The surface this antibody Fv covers on its target, a SirA-like protein from Bacillales, has two parts: a helical face mixing hydrophobic and polar side chains, and a neighboring strand whose backbone is open to hydrogen bonding. In the starting design, CDR-H1 lies against the helix while CDR-H3 runs along the strand. Every structure and binding effect I describe comes from computation, and none has been measured.

Target sequence: MSIKKQDQVLVSGSLDVRGESCPYPELYTLDAIKQLESGQILEVIADCPQSFINVPESAEKHGHKVLNTVKNGSTSYFYIQVK

Starting design: VH: EVQLVESGGGLVQPGGSLRLSCAASGFYFDLYFMNWVRQAPGKGLEWVGEIKNKDNDYTTHYAESVKGRFTISRDDSKNSLYLQMNSLKTEDTAVYYCARELHGSVRYRISQMKFTPWGQGTTVTVSS VL: DIVMTQTPLSLSVTPGQPASISCKSSQSLLDSDGYTQLNWVLQKPGQSPQRLIYEGKYRYSGVPDRFSGSGSGTDFTLKISRVEAEDVGVYYCMQDLRHLTFGQGTKLEIK

Predicted starting complex, target first:
């Protein structure tokens, strides 16, 4: 059974790294991307303040496409398409 | 590719010592908790112990059957996990596997997640 | 330590028929963030263990859709809708809420 986010946001998976201090959300994101195929979309959920900048910048630096970034309070949601 | 390769197994007499190694590649080793799991001949899988990552102070935990005799360590610069086994007993005879673990604050919900490997194992035989 | 109890310990199945394996934990496997820390692992003859199911229900990549997991809290089930010859081996439930502990294993054979 797919989670509802995957069905409605067209993500291939979700990585929840809330509670991790920077820079670990960025590192876990890069590591999780290795487990996906080109074109698949990863949702990343983080709450370390610097992740709002560092996660999307690191993904783009490694050639992935950041489709969307959403901030809701202290929580950030990133939607990253794997190159 | 993600790989875990155990080594250092062999034949040893009761009371002896042996050091196992696990070489990791293809992932960011220093992010993960690492575990040793063993399987005695004809028996099921038995957890031996874990070592946490640097962010969790490399804290270790052991099964009661090995506590005080086995020591887990890691060297993140070499992507390596170690198991020092002292005061070996015949009941320690098993195939030993290393296994990586996503720790409790990192969770995946990926319907197409690639298989997370275990190593091939290394055999320890304790007999006189 | 969290004790994991599997039933049955042995299962002999005609090819094409379903199989079901139960796993009970001595305490809830739901963590404080709402994730279920229950995995299913298969060890085929002569091979290292391989993971099948995480969070009680999600399949790893490459695991056929005839495998399904269900349950919550302390009661979990692995089902194989149509057993094939390649499914032989020993199935373990494993918790990773507090360290790793395994059920006793369920040996699946084809008859």
């Amino acid at each position: 059974m797919s989670i509802k986010k995957q069905d409605q946001v067209l993500v291939s998976g979700s990585l929840d790294v809330r509670g991790e201090s920077c820079p670990y959300p960025e590192l876990y994101t890069l590591d999780a991307i290795k487990q996906l195929e080109s074109g698949q979309i990863l949702e990343v959920i983080a709450d370390c303040p610097q992740s709002f900048i560092n996660v999307p910048e690191s993904a783009e630096k490694h050639g992935h496409k950041v489709l969307n970034t959403v901030k809701n309070g202290s929580t950030s949601y990133f939607y990253i398409q794997v190159k | 590719e993600v790989q875990l390769v155990e080594s250092g197994g062999g034949l040893v007499q009761p009371g002896g010592s042996l050091r196992l190694s696990c070489a990791a590649s293809g992932f960011y080793f220093d992010l993960y908790f690492m575990n040793w799991v063993r399987q005695a001949p004809g028996k099921g899988l038995e957890w031996v112990g874990e070592i946490k990552n640097k962010d969790n102070d490399y804290t270790t935990h052991y099964a009661e059957s090995v506590k005080g005799r086995f020591t887990i360590s890691r060297d993140d610069s070499k992507n390596s996990l170690y198991l020092q086994m002292n005061s070996l007993k015949t009941e320690d005879t098993a195939v030993y596997y290393c296994a990586r673990e996503l720790h409790g604050s990192v969770r995946y919900r990926i319907s197409q997640m690639k298989f997370t490997p275990w190593g091939q194992g290394t055999t320890v035989t304790v007999s006189s | 330590d969290i004790v994991m109890t599997q039933t049955p310990l042995s299962l002999s199945v005609t090819p094409g028929q379903p199989a079901s394996i139960s796993c009970k934990s001595s305490q809830s496997l739901l963590d404080s963030d709402g994730y279920t820390q229950l995995n299913w692992v298969l060890q085929k003859p002569g091979q290292s263990p391989q993971r099948l199911i995480y969070e009680g229900k999600y399949r790893y990549s490459g695991v056929p859709d005839r495998f399904s997991g269900s349950g919550s809290g302390t009661d979990f089930t692995l089902k194989i809708s149509r057993v094939e010859a390649e499914d032989v081996g020993v199935y373990y439930c494993m918790q990773d809420l507090r360290h790793l502990t395994f059920g006793q294993g369920t040996k699946l054979e084809i008859k």

Binder residues carry H: for the heavy chain or L: for the light chain, and target residues have no prefix. Numbering is sequential along each chain. Each mutant is built on the best design so far, which I call the reference, and compared with it.

The first mutant is H:R107K/H:S111A, both in CDR-H3. H:R107 holds D16 through a salt bridge and a backbone hydrogen bond, while H:S111 only grazes S12. The pair probably makes no difference to binding, so the starting design remains the reference. The lysine loses both bonds to D16, whereas the alanine contacts I3 and S12 and pairs with the S12 backbone. A loss and a gain may be cancelling.

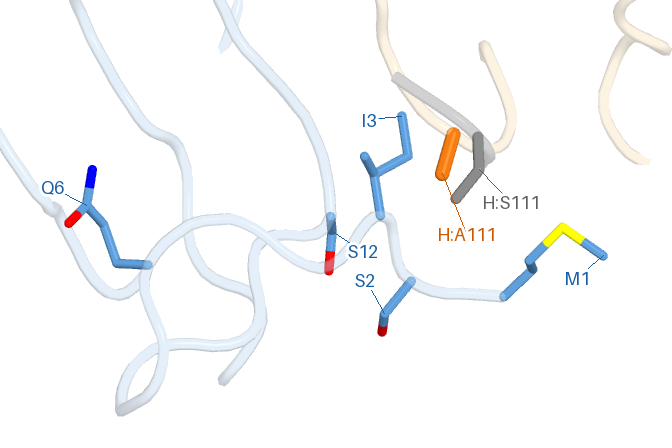
H:S111A beside target M1, S2, I3, Q6 and S12, with the old side chain gray, the new one orange and the target residues blue. In every panel, a dashed line is a polar contact in that particular model; only those that persist from model to model count as bonds in the text.

H:K114Y replaces a CDR-H3 lysine that rests against Q35. Compared with the reference, it is predicted to enhance affinity, and it is carried forward. The tyrosine makes no lasting contact with the target, so the contacts don't explain the gain. An effect on the loop's own shape is one possibility.

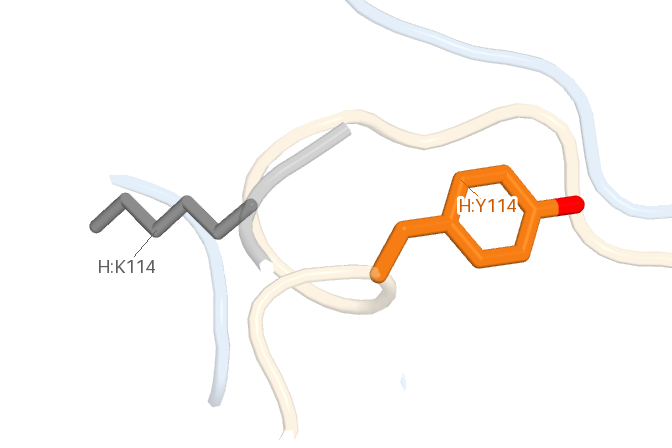
H:K114Y, with the old binder laid onto the new pose and no target residue close enough to draw.

H:L31V shortens a CDR-H1 leucine that touches Y24, L27, Y28 and D31 on the helix. With this substitution, the complex is expected to be far less stable, and the leucine stays. The mutant cannot be placed on the target with any confidence. Valine is shorter and branches closer to the backbone, so it likely cannot span the helical turns that leucine reaches.

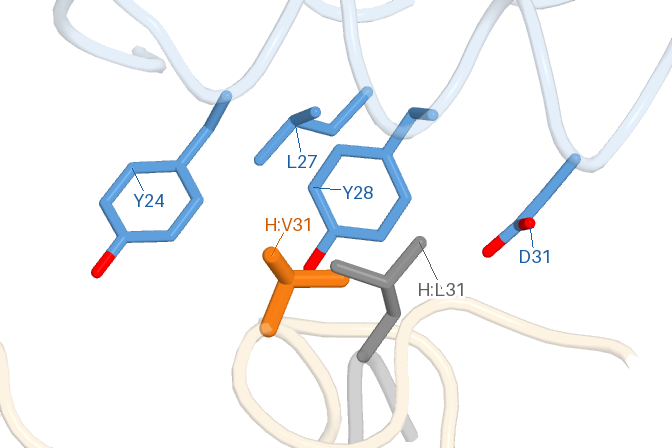
H:L31V with target Y24, L27, Y28 and D31.

In CDR-H2, H:D55I changes an aspartate that lies against Y24, with its negative charge near that of E20. The verdict is probably a better binder, and it becomes the reference. Isoleucine keeps the Y24 contact. The likely benefit is relief from charge repulsion, perhaps helped by a nonpolar surface next to the aromatic ring.

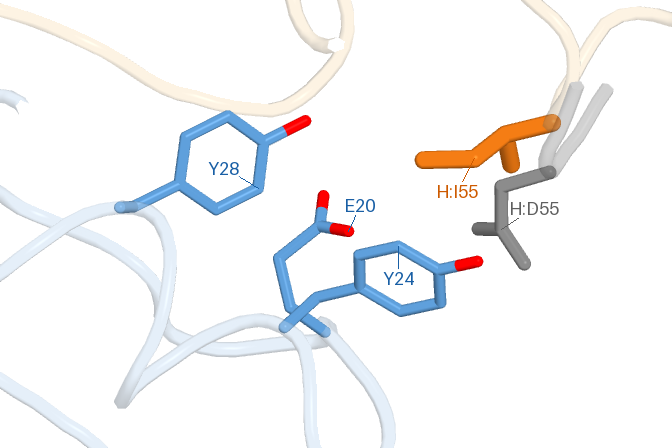
H:D55I with target E20, Y24 and Y28.

H:Y28N/H:Q112S alters two loops. H:Y28 in CDR-H1 lies across L30, D31 and K34 and bonds to D31 through its backbone, while H:Q112 in CDR-H3 touches L36. The combination probably impairs binding and is dropped. Asparagine keeps the D31 contacts and hydrogen-bonds to K34 but leaves L30. The serine has no stable partner, and H:I110 loses S14. Reduced packing is a plausible cause, though either substitution could be responsible.

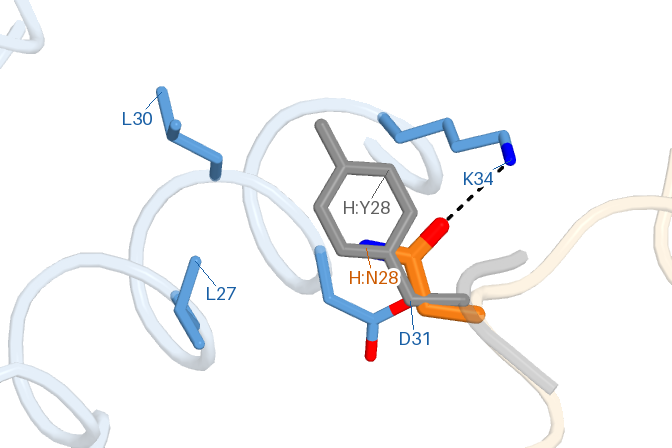
H:Y28N with target L27, L30, D31 and K34.

H:G26P replaces a CDR-H1 glycine that only brushes K34 and Q35. Against the reference, it is predicted to reduce affinity sharply, so the glycine stays. The new residue makes a backbone hydrogen bond to K34, which hardly explains a large loss. I suspect proline's ring restricts the backbone in a way this loop cannot accommodate.

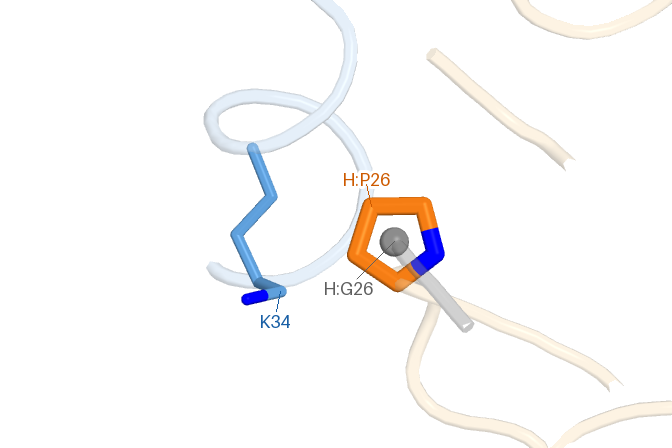
H:G26P with target K34.

H:Y28F removes the hydroxyl from the tyrosine lying over L30, D31 and K34. With this change, the modelled complex is more stable, and the mutant becomes the reference. Phenylalanine retains all three contacts and the backbone bond to D31. The contacts don't reveal a reason, but the hydroxyl may have been giving up water without gaining a good partner.

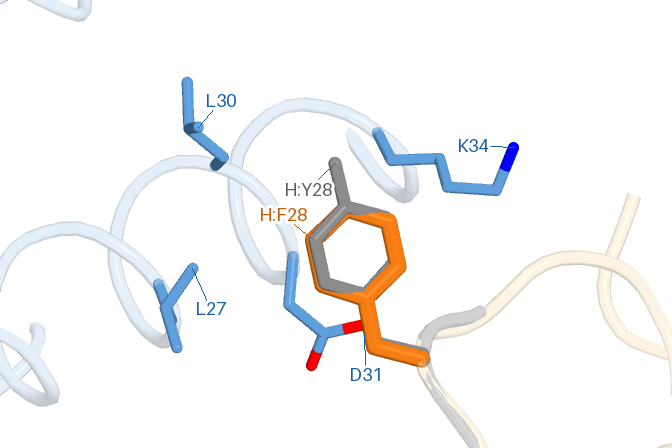
H:Y28F with target L27, L30, D31 and K34.

H:F28S/H:R109S takes that ring off L30, D31 and K34, and shortens a CDR-H3 arginine whose backbone pairs with S14. This is probably a worse binder, and it is not kept. H:S28 hydrogen-bonds to D31 and K34 but loses L30, while H:S109 preserves the backbone pairing. Elsewhere, H:Y108 gains D31 and A32, H:I110 loses G13 and L42, and H:Q112 loses its bond to Q40. New polar bonds seem not to make up for lost packing, although the two substitutions cannot be separated here.

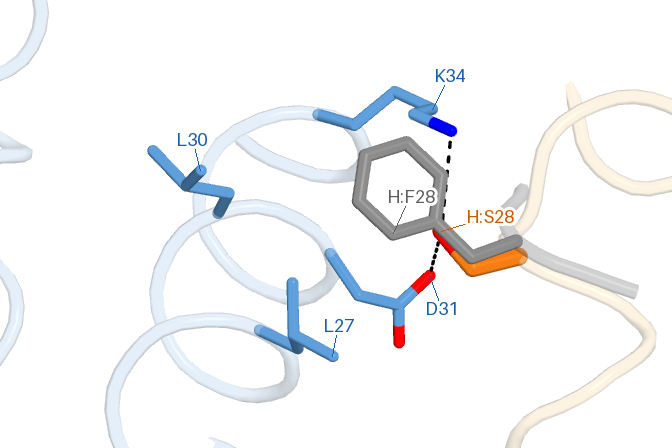
H:F28S with target L27, L30, D31 and K34.

H:Y108L swaps a CDR-H3 tyrosine that sits against L15. It probably leaves binding about where it was, and the reference is unchanged. Leucine contacts both L15 and A32, and H:S111 gains a backbone bond to S12. However, H:I110 loses G13 and L42, and L:D33 comes near the like-charged D16. The position apparently accepts a nonaromatic hydrophobic residue, with the surrounding changes perhaps balancing out.

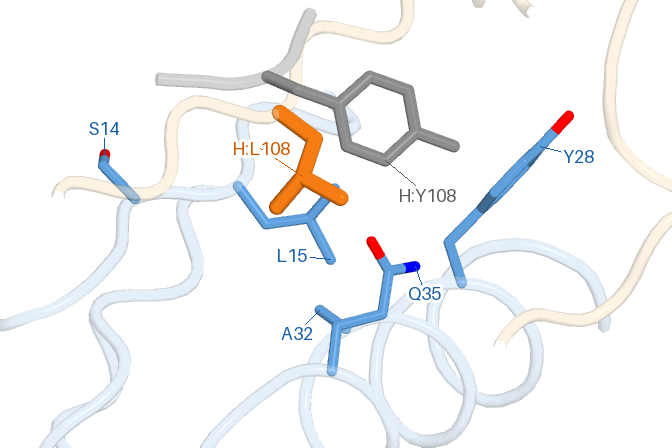
H:Y108L with target S14, L15, Y28, A32 and Q35.

H:N53R/H:S111P changes a CDR-H2 asparagine that just reaches Y28 and a CDR-H3 serine with no consistent target contact. Relative to the reference, the pair is predicted to raise affinity, and both are carried forward. The arginine forms a salt bridge with E20 and a hydrogen bond to Y28, and the proline rests on M1. H:R107 and H:R109 add packing against D16 and S14, respectively, while H:I55 leaves Y24. Charge pairing and a stiffer CDR-H3 are both reasonable explanations, but neither substitution is tested alone.

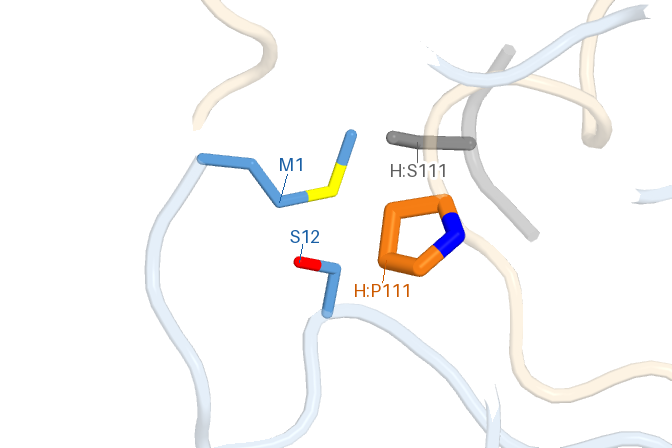
H:S111P with target M1 and S12.

In H:D30F/H:I110L, the CDR-H1 aspartate has no regular partner on the target, and the CDR-H3 isoleucine sits against G13 and L42. Given both substitutions, the complex is expected to be less stable, so neither is kept. The binder shifts, with phenylalanine touching L27 and leucine retaining only G13. Packing appears at Y24, Y28 and A32, but Q35 loses its contacts with H:V2, H:Y32 and H:R100. The new arrangement may give up more than it gains.

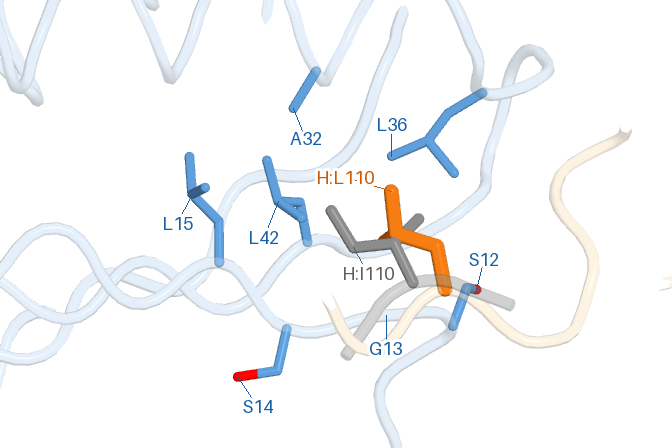
H:I110L in the double mutant, with target S12, G13, S14, L15, A32, L36 and L42.

H:I110L alone isolates the change to the side chain lying on G13 and L42. The call is probably a far worse binder, and isoleucine stays. Leucine leaves both partners for Q35. The same packing appears at Y24, Y28 and A32, but H:Y32 and H:R100 lose their hydrogen bonds to Q35, and H:R109 loses its packing against S14. Isoleucine's branching seems to suit this spot. The milder predicted loss in the double mutant suggests that H:D30F partly compensates there.

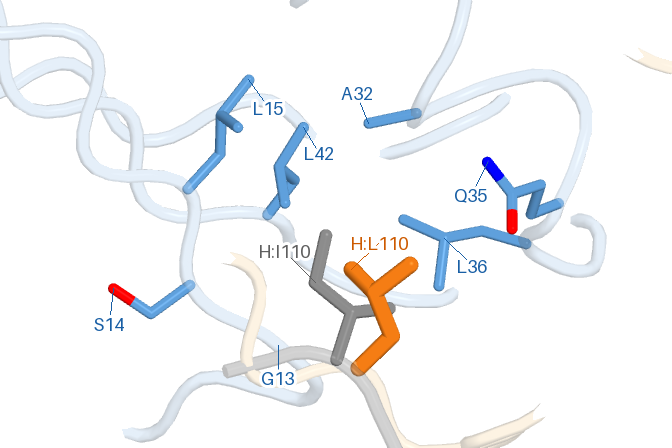
H:I110L with target G13, S14, L15, A32, Q35, L36 and L42.

L:Y54E puts an acid in place of a light-chain framework tyrosine that skims S2. It probably weakens binding and is discarded. Glutamate finds no steady partner, and three heavy-chain contacts disappear: the H:Y32 bond to Q35, H:R109 packing against S14, and H:P111 against M1. The tyrosine may act indirectly, by supporting the heavy-chain loops.

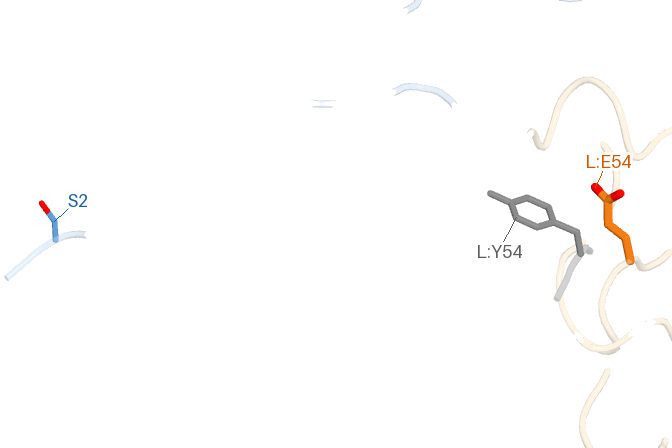
L:Y54E with target S2.

H:R109Q changes the arginine that both lies against S14 and pairs with its backbone. Compared with the reference, it is predicted to lower affinity, so arginine is retained. Glutamine keeps the backbone bond but not the packing. The side chain therefore seems to matter beyond the strand pairing, which is also consistent with the earlier mutant containing H:R109S.

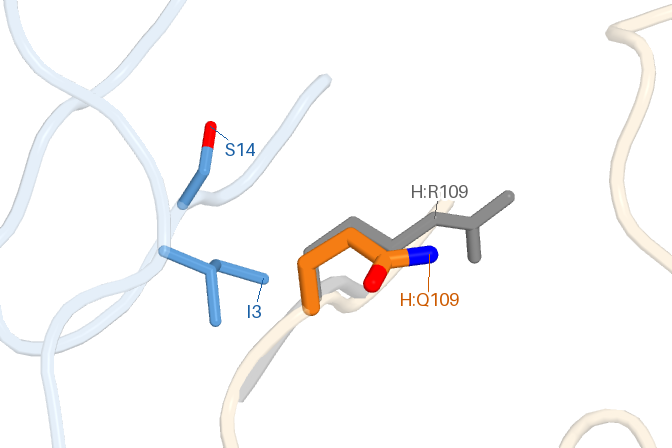
H:R109Q with target I3 and S14.

H:F28H puts a smaller, polar ring where phenylalanine now covers L30 and D31. With histidine there, the computed complex is less stable, and the reference stands. Histidine keeps the backbone bond, adds another hydrogen bond to D31 and touches L27 instead of L30. H:Y32 gains Y28, but it and H:V2 lose Q35, and H:L31 loses D31. As with asparagine and serine, the likely lesson is that covering L30 is worth more than an extra polar bond.

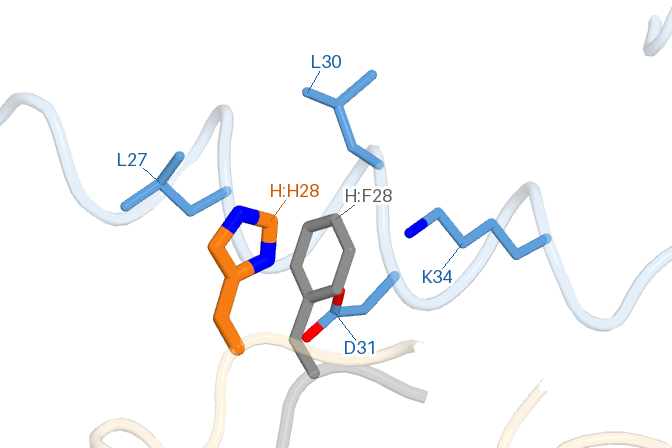
H:F28H with target L27, L30, D31 and K34.

L:Y54F removes only the hydroxyl from the framework tyrosine that lightly touches S2. The result is probably a poorer binder, and it is not adopted. Phenylalanine has no persistent target contact. H:I55 regains Y24 and L:Y35 bonds to D16, but H:Y32 loses Q35 and H:P111 loses M1, as they do with glutamate. The ring alone appears insufficient, so the hydroxyl may help position nearby parts of the binder.

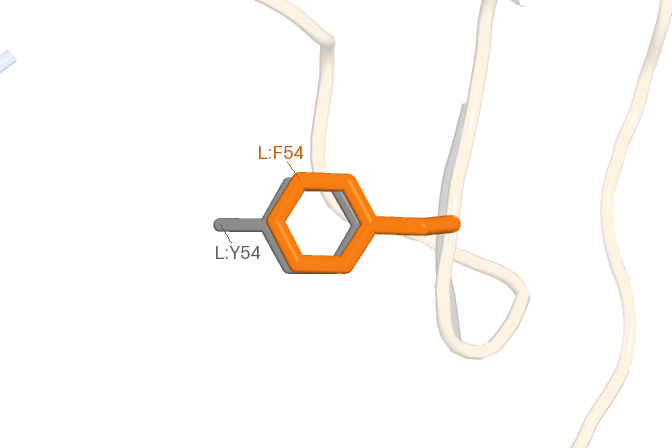
L:Y54F, with the old binder laid onto the new pose and no target residue near enough to show.

H:G26S adds a small side chain to the glycine at the fringe of K34 and Q35. It probably has no real effect on binding, and the reference keeps glycine. Serine only grazes K34, and H:P111 loses M1. Since serine is tolerated, the proline result likely reflects proline's particular constraints more than a strict need for glycine.

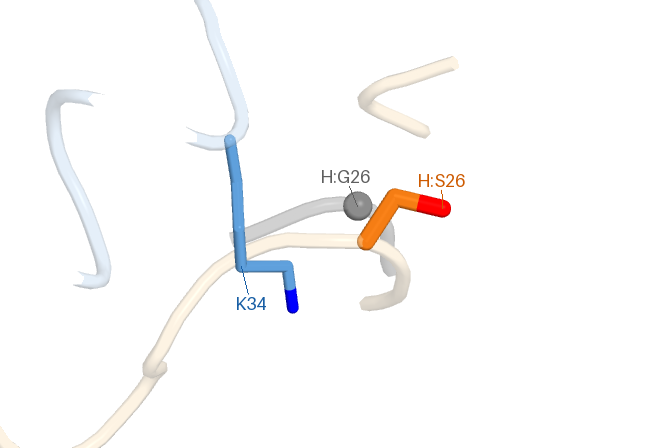
H:G26S with target K34.

H:V106G removes a CDR-H3 side chain nestled among V17, E20 and Y28. Against the reference, it is predicted to reduce affinity greatly, and valine stays. Glycine holds no stable contact, H:S105 loses its hydrogen bond to E20, and packing is lost between H:R109 and S14 and between H:P111 and M1. Valine likely anchors the loop between strand and helix, whereas glycine leaves a gap and adds flexibility.

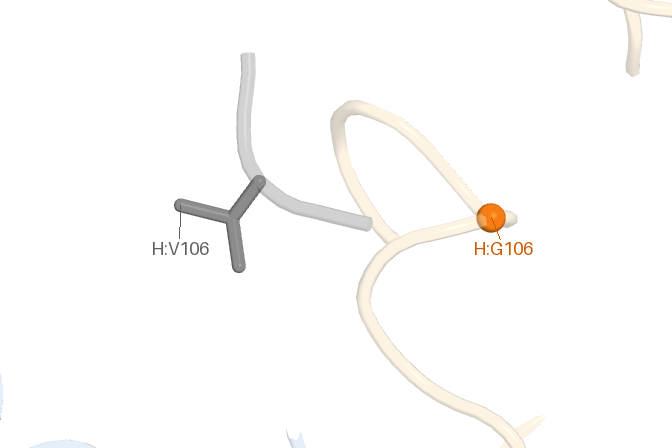
H:V106G, with the old binder laid onto the new pose and no target residue close enough to draw.

The best design overall carries H:Y28F/H:N53R/H:D55I/H:S111P/H:K114Y. It is predicted to bind far better than the starting design, and its interface is modelled with confidence.

Final design: VH: EVQLVESGGGLVQPGGSLRLSCAASGFFFDLYFMNWVRQAPGKGLEWVGEIKRKINDYTTHYAESVKGRFTISRDDSKNSLYLQMNSLKTEDTAVYYCARELHGSVRYRIPQMYFTPWGQGTTVTVSS VL: DIVMTQTPLSLSVTPGQPASISCKSSQSLLDSDGYTQLNWVLQKPGQSPQRLIYEGKYRYSGVPDRFSGSGSGTDFTLKISRVEAEDVGVYYCMQDLRHLTFGQGTKLEIK

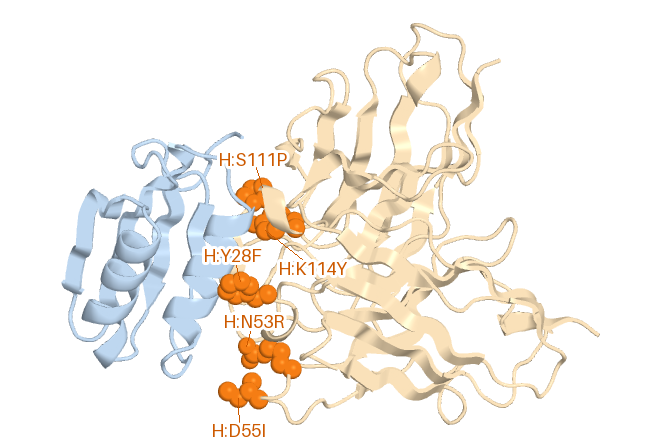
The whole final complex, with the target pale blue, the binder pale orange and side chains that differ from the start as orange spheres.

On this target's helix, the predictions favor well-fitted hydrophobic side chains: H:L31 reaching across Y24, L27 and Y28, H:F28 covering L30 and D31, and H:V106 filling the space beside V17 and Y28. Hydrogen bonds from H:Y32 and H:R100 to Q35 accompany that packing. Near E20, they favor a nonpolar residue over an acid at H:55, and arginine at H:53, at least when it comes with H:P111.

Along the strand, the favored design pairs the backbones of H:R107 and H:R109 with D16 and S14, keeps the long arginine at H:109, and sets H:I110 against G13 and L42. Either tyrosine or leucine serves at H:108. Tyrosine is preferred at H:114 and L:54, despite little direct contact. The predictions argue against shrinking H:L31 or H:V106, trading the H:F28 ring for a smaller polar group, placing proline at H:26, or treating leucine as interchangeable with isoleucine at H:110.